# Shaping a minibinder against a YdhG-like protein

The target is a YdhG-like domain-containing protein from Actinomycetota, and the sequence here may be just one domain of it. Its binding site spreads over several strands and loops, mixing tyrosines, small polar residues and basic side chains.

Target sequence: MMTVDQYLDGAPEPQRSTLIRLRATLREILPDATEGISYGVPAFLVEGTPIAGYAYLKDSCTYYPHSGSVLPGLAAELESYQWSKGALRFPIDQPLPRALLARLVEARLRL

Starting minibinder, 73 residues: QEITEEELEEEANAFEIALRQYFAQRGLEVTEFFPIRPGDDEYEIVYIVNGQTFTISQTDFRRNFGRFLRRNQ

Here is the predicted structure of the unmutated complex.
């Protein structure tokens, strides 16, 4: 029932503005994907499969690759971030850079 | 209540070990395992076994995690 737009409208600033910018970048990287809610948070889906998700928390924003192997495979590029194998955290006011997002999406798509 | 990233990682790692052992004893491989956090006070664990995707919420996980571990030790 909740939409991506409703999720974002409920987010506090600066997380809301940051995630809107991230979403715009992901739309550029995945122009043919659909958007929806997967596991309670926004995601970009290719043929019904979640490829790239994101969320706000009180003190961070999070990117979800929807795989336990994407982030460990890119660890050398993630040294300035806090991450576990399923979640990549970024500052509430600083979206992930486009080049990094593109590599995250590419890695997920190869699975 | 809020959960720290460290608490989530500890809980998820312990569950992953137990879950993989449970399915390995039955000849099945866990091919994906990762947490997703829809809010500051909650997470879901997503995993794939035999080509099927499963989730368990934080509430159900914490209520049943000790029972799961005892059953599978």

All structures and binding changes described here are computational predictions, not experimental observations.

The binder lays its first strand and the following loop, residues 32 to 40, across the target from S67 past Y64 to L57. Its first helix faces target K85 and R89, while its second and third strands rest against target Y39. Each mutant is made from, and compared with, the working design, meaning the best one so far. Swaps are always in the binder.

## The first strand and its flanks

The P35A substitution is predicted to enhance affinity for the target. Proline and alanine both only graze target Y64 and G86, so the contacts do not explain the gain. Proline lacks a backbone NH and often fits poorly in a strand, so removing it may help the backbone settle. The swap is kept.

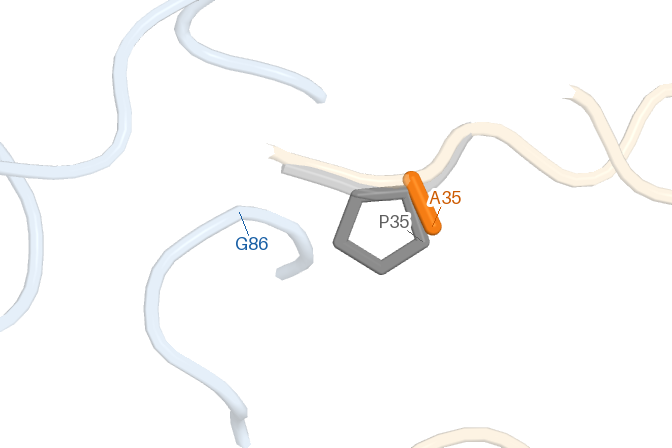
P35A beside target G86, with the old side chain in gray, the new one in orange and the target in blue. The close-ups each come from a single predicted structure, whose polar contacts are dashed; the discussion ignores those that don't recur across predictions.

The E9D/A12V/D40E mutation boosts modelled affinity. The shorter D9 draws back from target S84, and position 12 makes no lasting contact before or after. E40 keeps the contact with target L57 and the hydrogen bond to the backbone of K58, though it stops packing against K58. Nothing here clearly accounts for the gain, and all three swaps go forward.

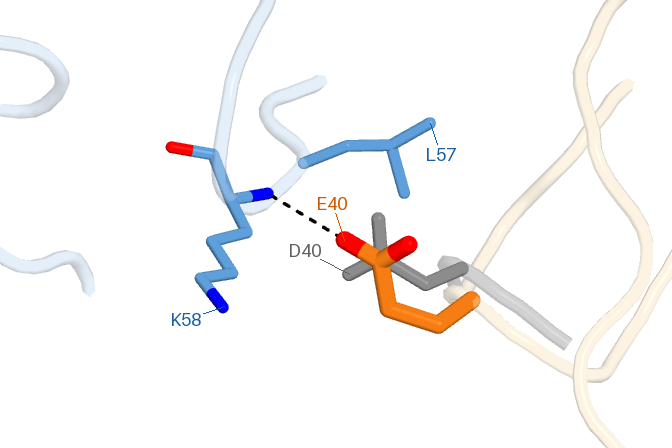
D40E next to target L57 and K58.

## The first helix and target R89

In terms of predicted binding, E5Y/L8Y/E16D makes the binder far inferior to the working design. Binder E5 had a salt bridge with target R89. Tyrosine gives that up, lying against target Q82, W83 and R89 and hydrogen bonding to the backbone of W83 and S84. Y8 brushes target S84 and A87, and D16 preserves the salt bridge to target K85. The new contacts apparently cannot make up for the lost charge pair.

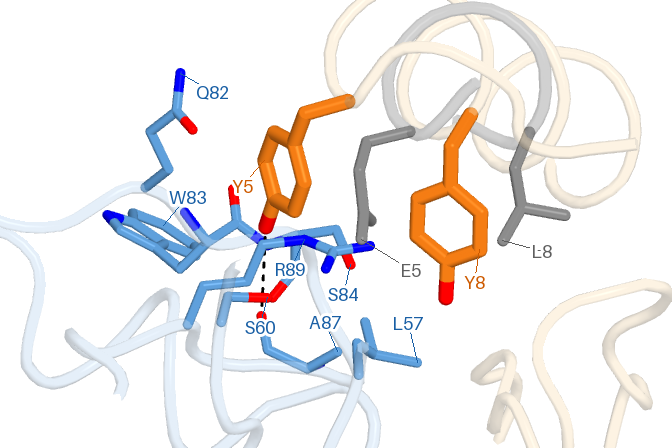
E5Y and L8Y among target Q82, W83, S84, A87 and R89.

The E5Y/T55S/T59E substitution sharply reduces computed affinity. Y5 rests on target L57 and R89, again without the salt bridge. S55 touches target Y39 as the threonine did, and position 59 stays out of the interface, so suspicion falls on the swap shared with the previous mutant.

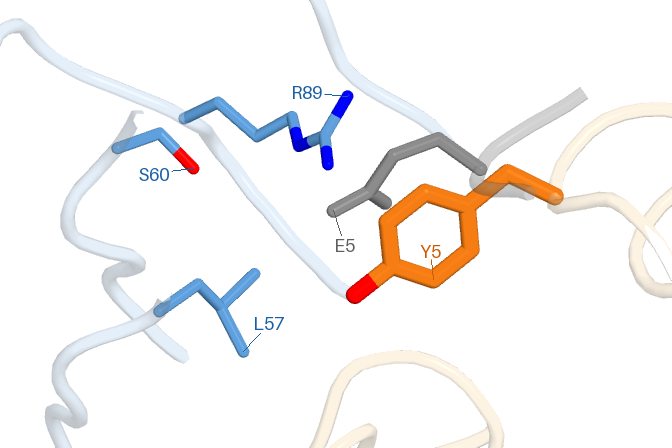
E5Y with target L57, S60 and R89.

The E5Y mutation alone severely compromises predicted affinity. The ring still touches target R89 but cannot pair with its charge, and binder P38 loses contact with target G40. This swap is enough for a large loss like the previous two, which suggests that the carboxylate is what matters at position 5. None of these mutants is kept.

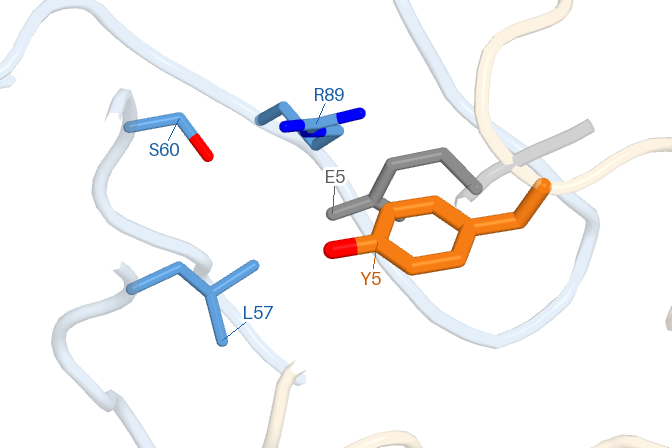
The single E5Y swap near target L57, S60 and R89.

## The sheet, from target S67 to Y39

For binding the target, E32D/G39A/E44I is expected to make the binder superior to the working design. D32 retains the hydrogen bonds to target S67 and the backbone of G68, and A39, like the glycine, only skims target L57. The clearest change is at 44, where isoleucine settles against target Y39, which the glutamate hardly reached. Nonpolar cover for that ring is a plausible benefit, though no swap is isolated. All three are adopted.

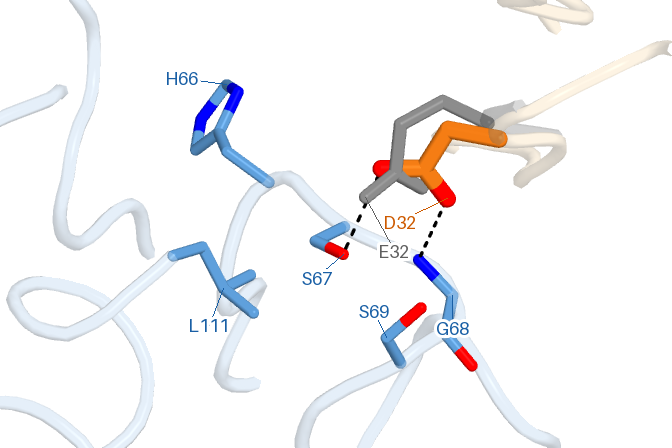
E32D at the target loop of H66, S67, G68 and S69.

The I44F substitution is neutral with respect to predicted affinity. Phenylalanine lies against target Y39 as isoleucine does, and binder T55 gains a hydrogen bond to that tyrosine. Either hydrophobic side chain seems adequate, and the working design keeps I44.

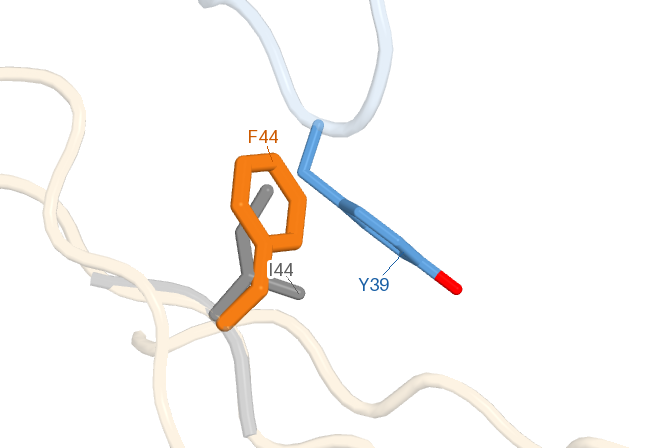
I44F against target Y39.

The F33R/F34L/R37D mutation badly compromises modelled affinity. The mutant cannot be placed reliably on the target, so only the old contacts are known. F33 grazed target G68 and K85, F34 lay against target H66 and S67, and R37 touched target L57 while its backbone bonded to Y64. Removing two rings and reversing a charge probably disrupts this central segment, but the blame cannot be divided. The mutant is dropped.

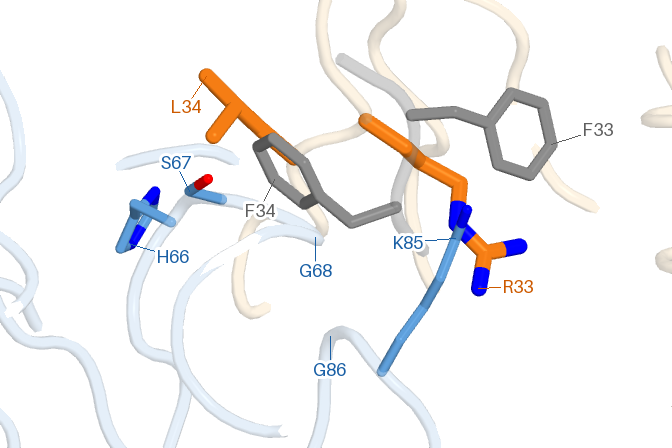
F34L and F33R, laid onto the earlier design's pose, near target H66, S67, G68 and K85.

In terms of computed binding, D32V leaves the binder inferior to the working design. Valine cannot make the aspartate's hydrogen bonds to target S67 and G68, and it loses touch with that loop. A new contact between binder I36 and target V41 apparently does not compensate, so D32 stays.

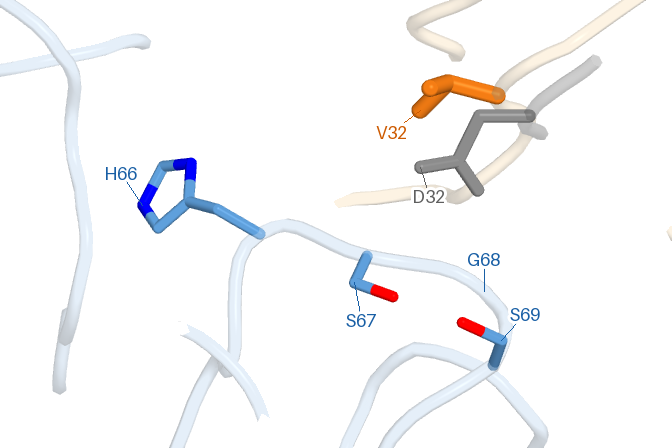
D32V beside target H66, S67, G68 and S69.

The I36F/V46T/T55V substitution greatly reduces predicted affinity. F36 still contacts target Y39 and Y64, but T46 lets go of Y39 and V55 scarcely reaches it. Binder F33 and F34 gain contacts with target K85, while D32 loses its hydrogen bond to target S67 and P38 leaves target G40. The bulkier ring may shift the strand just as the cover on Y39 thins. These swaps are discarded.

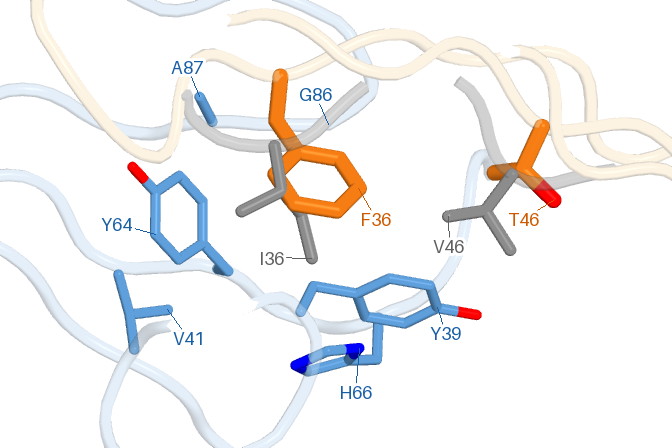
I36F and V46T with target Y39, V41, Y64 and H66.

The A35F/T55S/N64R mutation boosts expected affinity. Where alanine hardly met the target, F35 lies against target K85 and A87 and forms a backbone-to-backbone hydrogen bond with K85. The helix engages too, with binder D9 against target S84 and binder V12 and E16 against K85, while binder R20 no longer crowds that lysine with a like charge. S55 stays on target Y39, and R64 makes no stable contact. F35 is the likeliest contributor, although it is not tested alone. All three swaps join the working design.

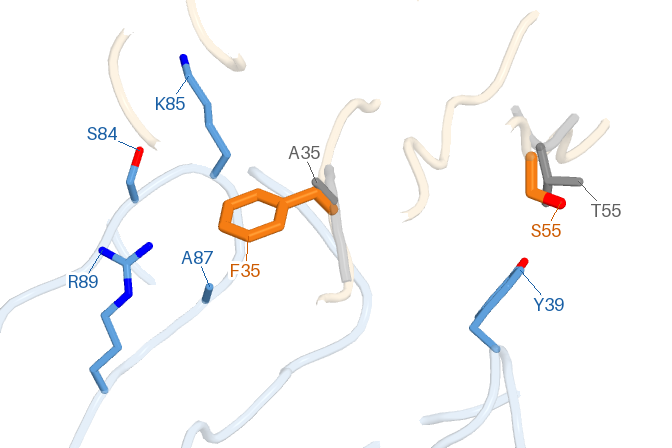
A35F and T55S with target Y39, S84, K85 and A87.

## Around target K85, R89 and S67

As for predicted binding, E5L/E6T/F33E makes the binder far inferior to the working design. No trustworthy bound arrangement emerges. The swaps remove E5, which bonded to target S60 and paired with R89, and the F33 ring, which leaned on target K85. E6 only brushed target Q82, so the other two changes look more consequential. None is retained.

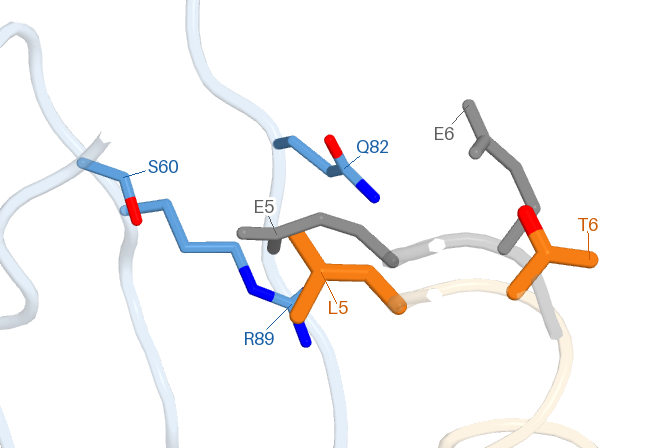
E5L and E6T, laid onto the earlier design's pose, near target S60, Q82 and R89.

The D9E/E16K/E40Y substitution strongly reduces modelled affinity. D9 touched target S84 and had formed a salt bridge with R89, and glutamate holds neither despite its equal charge. K16 replaces the salt bridge to target K85 with a nearby like charge, and Y40 loses the hydrogen bond to the backbone of target K58. Binder E5, V12 and D32 also lose contacts, suggesting a general loosening. The working design stands.

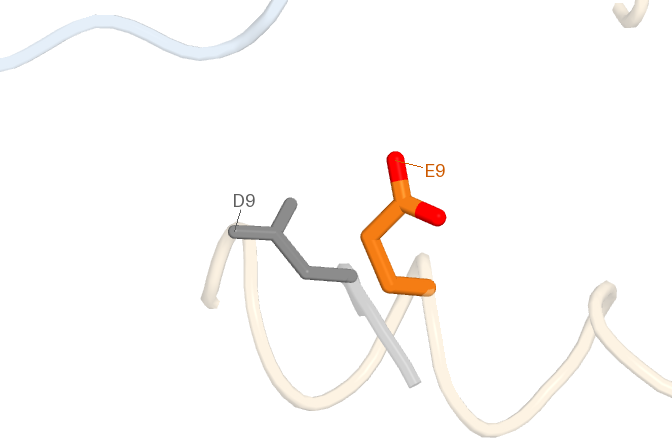
D9E, with the old binder laid onto the new pose and no target residue close enough to draw.

The D32R mutation severely compromises predicted affinity. The aspartate's hydrogen bonds to target S67 and G68 have no identifiable replacement, as the mutant finds no convincing placement. Arginine is long and donates hydrogen bonds, whereas this loop seems to want an acceptor. That would fit both acids holding the loop and valine failing to. The swap is rejected.

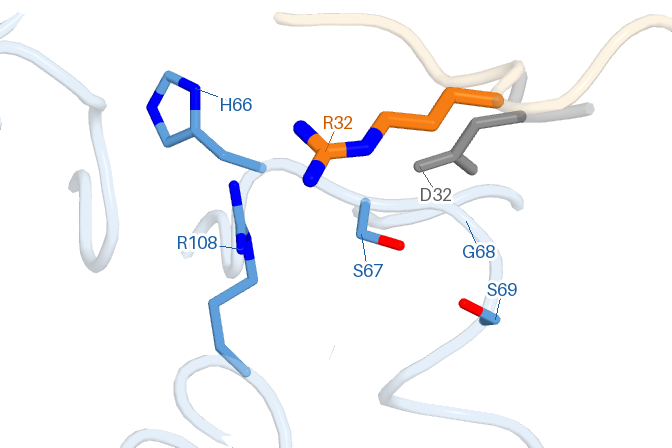
D32R, laid onto the earlier design's pose, near target S67, G68, S69 and R108.

In computed binding, D9L/R37I/A39L leaves the binder far inferior to the working design. I37 preserves the contact with target L57 and the backbone hydrogen bond to target Y64, and L39 remains marginal. L9, however, loses target S84 and R89, and binder E5 no longer lies against R89. The damage seems to centre on the helix, though the loop swaps may contribute. The mutant is set aside.

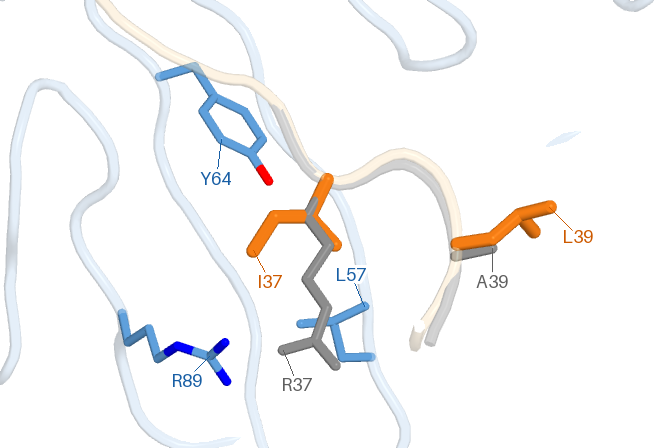
R37I and A39L near target L57, Y64 and R89.

The E5L/D9W/F33Y substitution reduces expected affinity. L5 touches target Q82 and R89, and W9 spreads over target Q82, W83 and S84, but both salt bridges to R89 are gone. The hold on target K85 slackens too: Y33 only skims it, V12 and E16 stop packing against it, and F35 loses its backbone bond. The tryptophan's broad contact may cushion the loss, but the mutant is not kept.

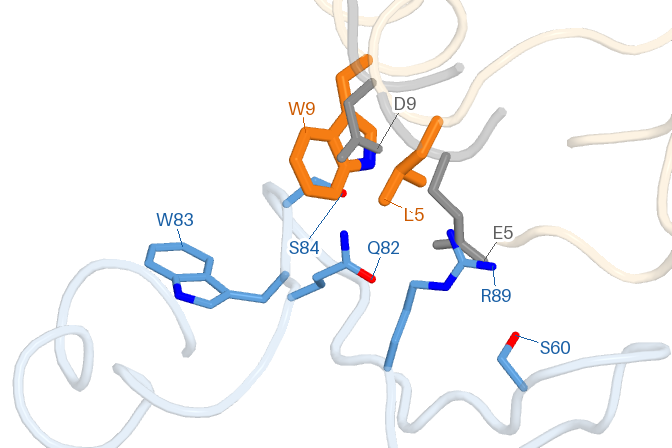
D9W and E5L with target S60, Q82, W83, S84 and R89.

The D32S/F35S/E40Y mutation heavily compromises modelled affinity. Each swap gives up hydrogen bonding, S32 with target S67 and G68, S35 with target K85, and Y40 with target K58. The helix packing that arrived alongside F35 disappears, and binder R20 is again close to K85. This fits the idea that the ring helps seat the helix, without proving it. The working design is unchanged.

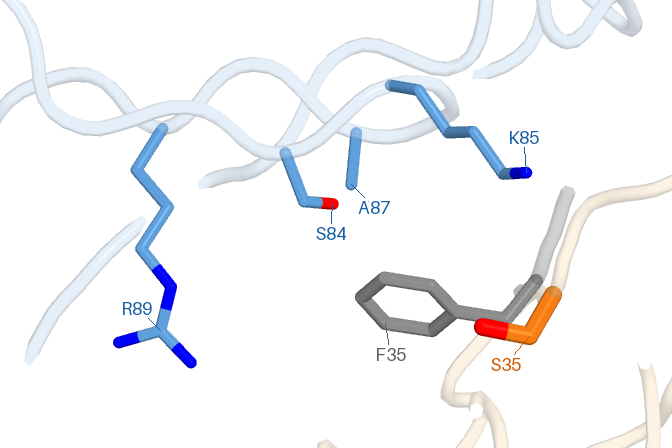
F35S near target S84, K85, A87 and R89.

In terms of binding the target, D9L/F33Y/F34Y is predicted to make the binder inferior to the working design. Y34 stays against target H66 and S67 and adds a hydrogen bond to the H66 backbone. Against that, L9 cannot pair with target R89, binder Y33, V12 and E16 ease off target K85, and D32 loses its bond to target S67. The losses appear to outweigh the gain, and these swaps are left behind.

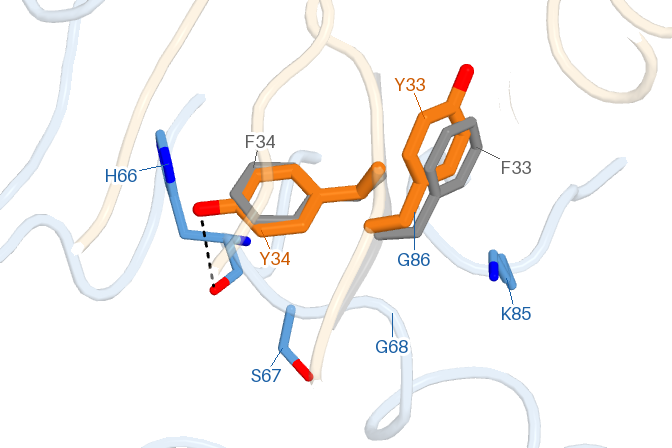
F34Y and F33Y beside target H66, S67, G68 and K85.

## The third strand

The Q52R substitution is neutral with respect to computed affinity. Neither side chain makes a persistent contact with the target, which probably explains the indifference. The working design keeps Q52.

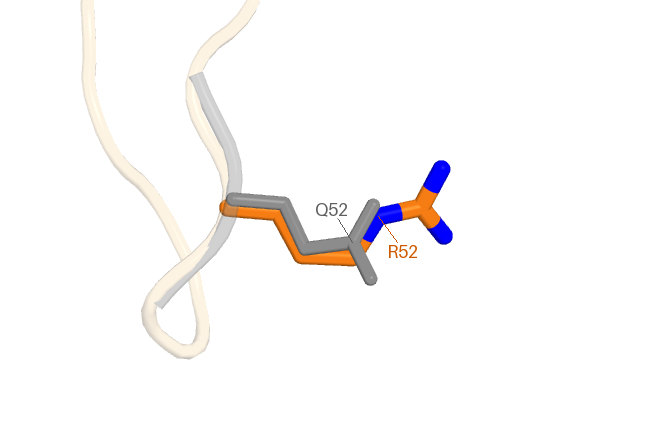
Q52R, with no target residue near enough to be drawn.

## The assembled interface

The best design overall is the one produced by A35F/T55S/N64R. Relative to the start it carries E9D/A12V/E32D/P35F/G39A/D40E/E44I/T55S/N64R, and it is predicted to bind far better, with a confidently modelled interface.

Final sequence: QEITEEELDEEVNAFEIALRQYFAQRGLEVTDFFFIRPAEDEYIIVYIVNGQTFSISQTDFRRRFGRFLRRNQ

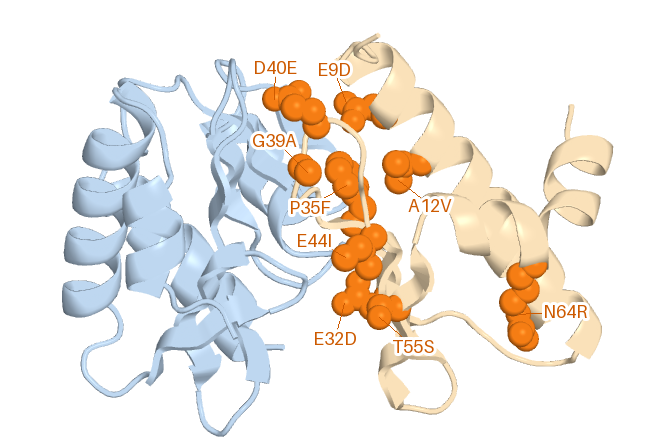
The whole final complex, with the target in pale blue, the binder in pale orange and side chains that differ from the start as orange spheres.

The predictions favor an acidic helix face, with binder E5 and D9 paired to target R89 and E16 to target K85. They also favor an acid at 32 to hydrogen bond with target S67 and G68. The evidence is firmest at 5 and 32, where single swaps weaken predicted binding.

Along the first strand, the predictions favor hydrophobic side chains: F33 and F35 on target K85, F34 on target H66 and S67, and I36 on target Y39 and Y64. Target Y39 is further covered by isoleucine or phenylalanine at 44, valine at 46 and a small hydroxyl residue at 55. In the loop, the backbone at 37 bonds to target Y64, and an acid at 40 bonds to the backbone of target K58.

The choices to avoid are tyrosine at 5, valine or arginine at 32, and proline at 35. Combined swaps also argue, less directly, against hydrophobic residues at 9, lysine at 16, charged residues at 33 and tyrosine at 40. In these models, extra surface contact does not repay the loss of the salt bridges and hydrogen bonds that the acidic side chains supply.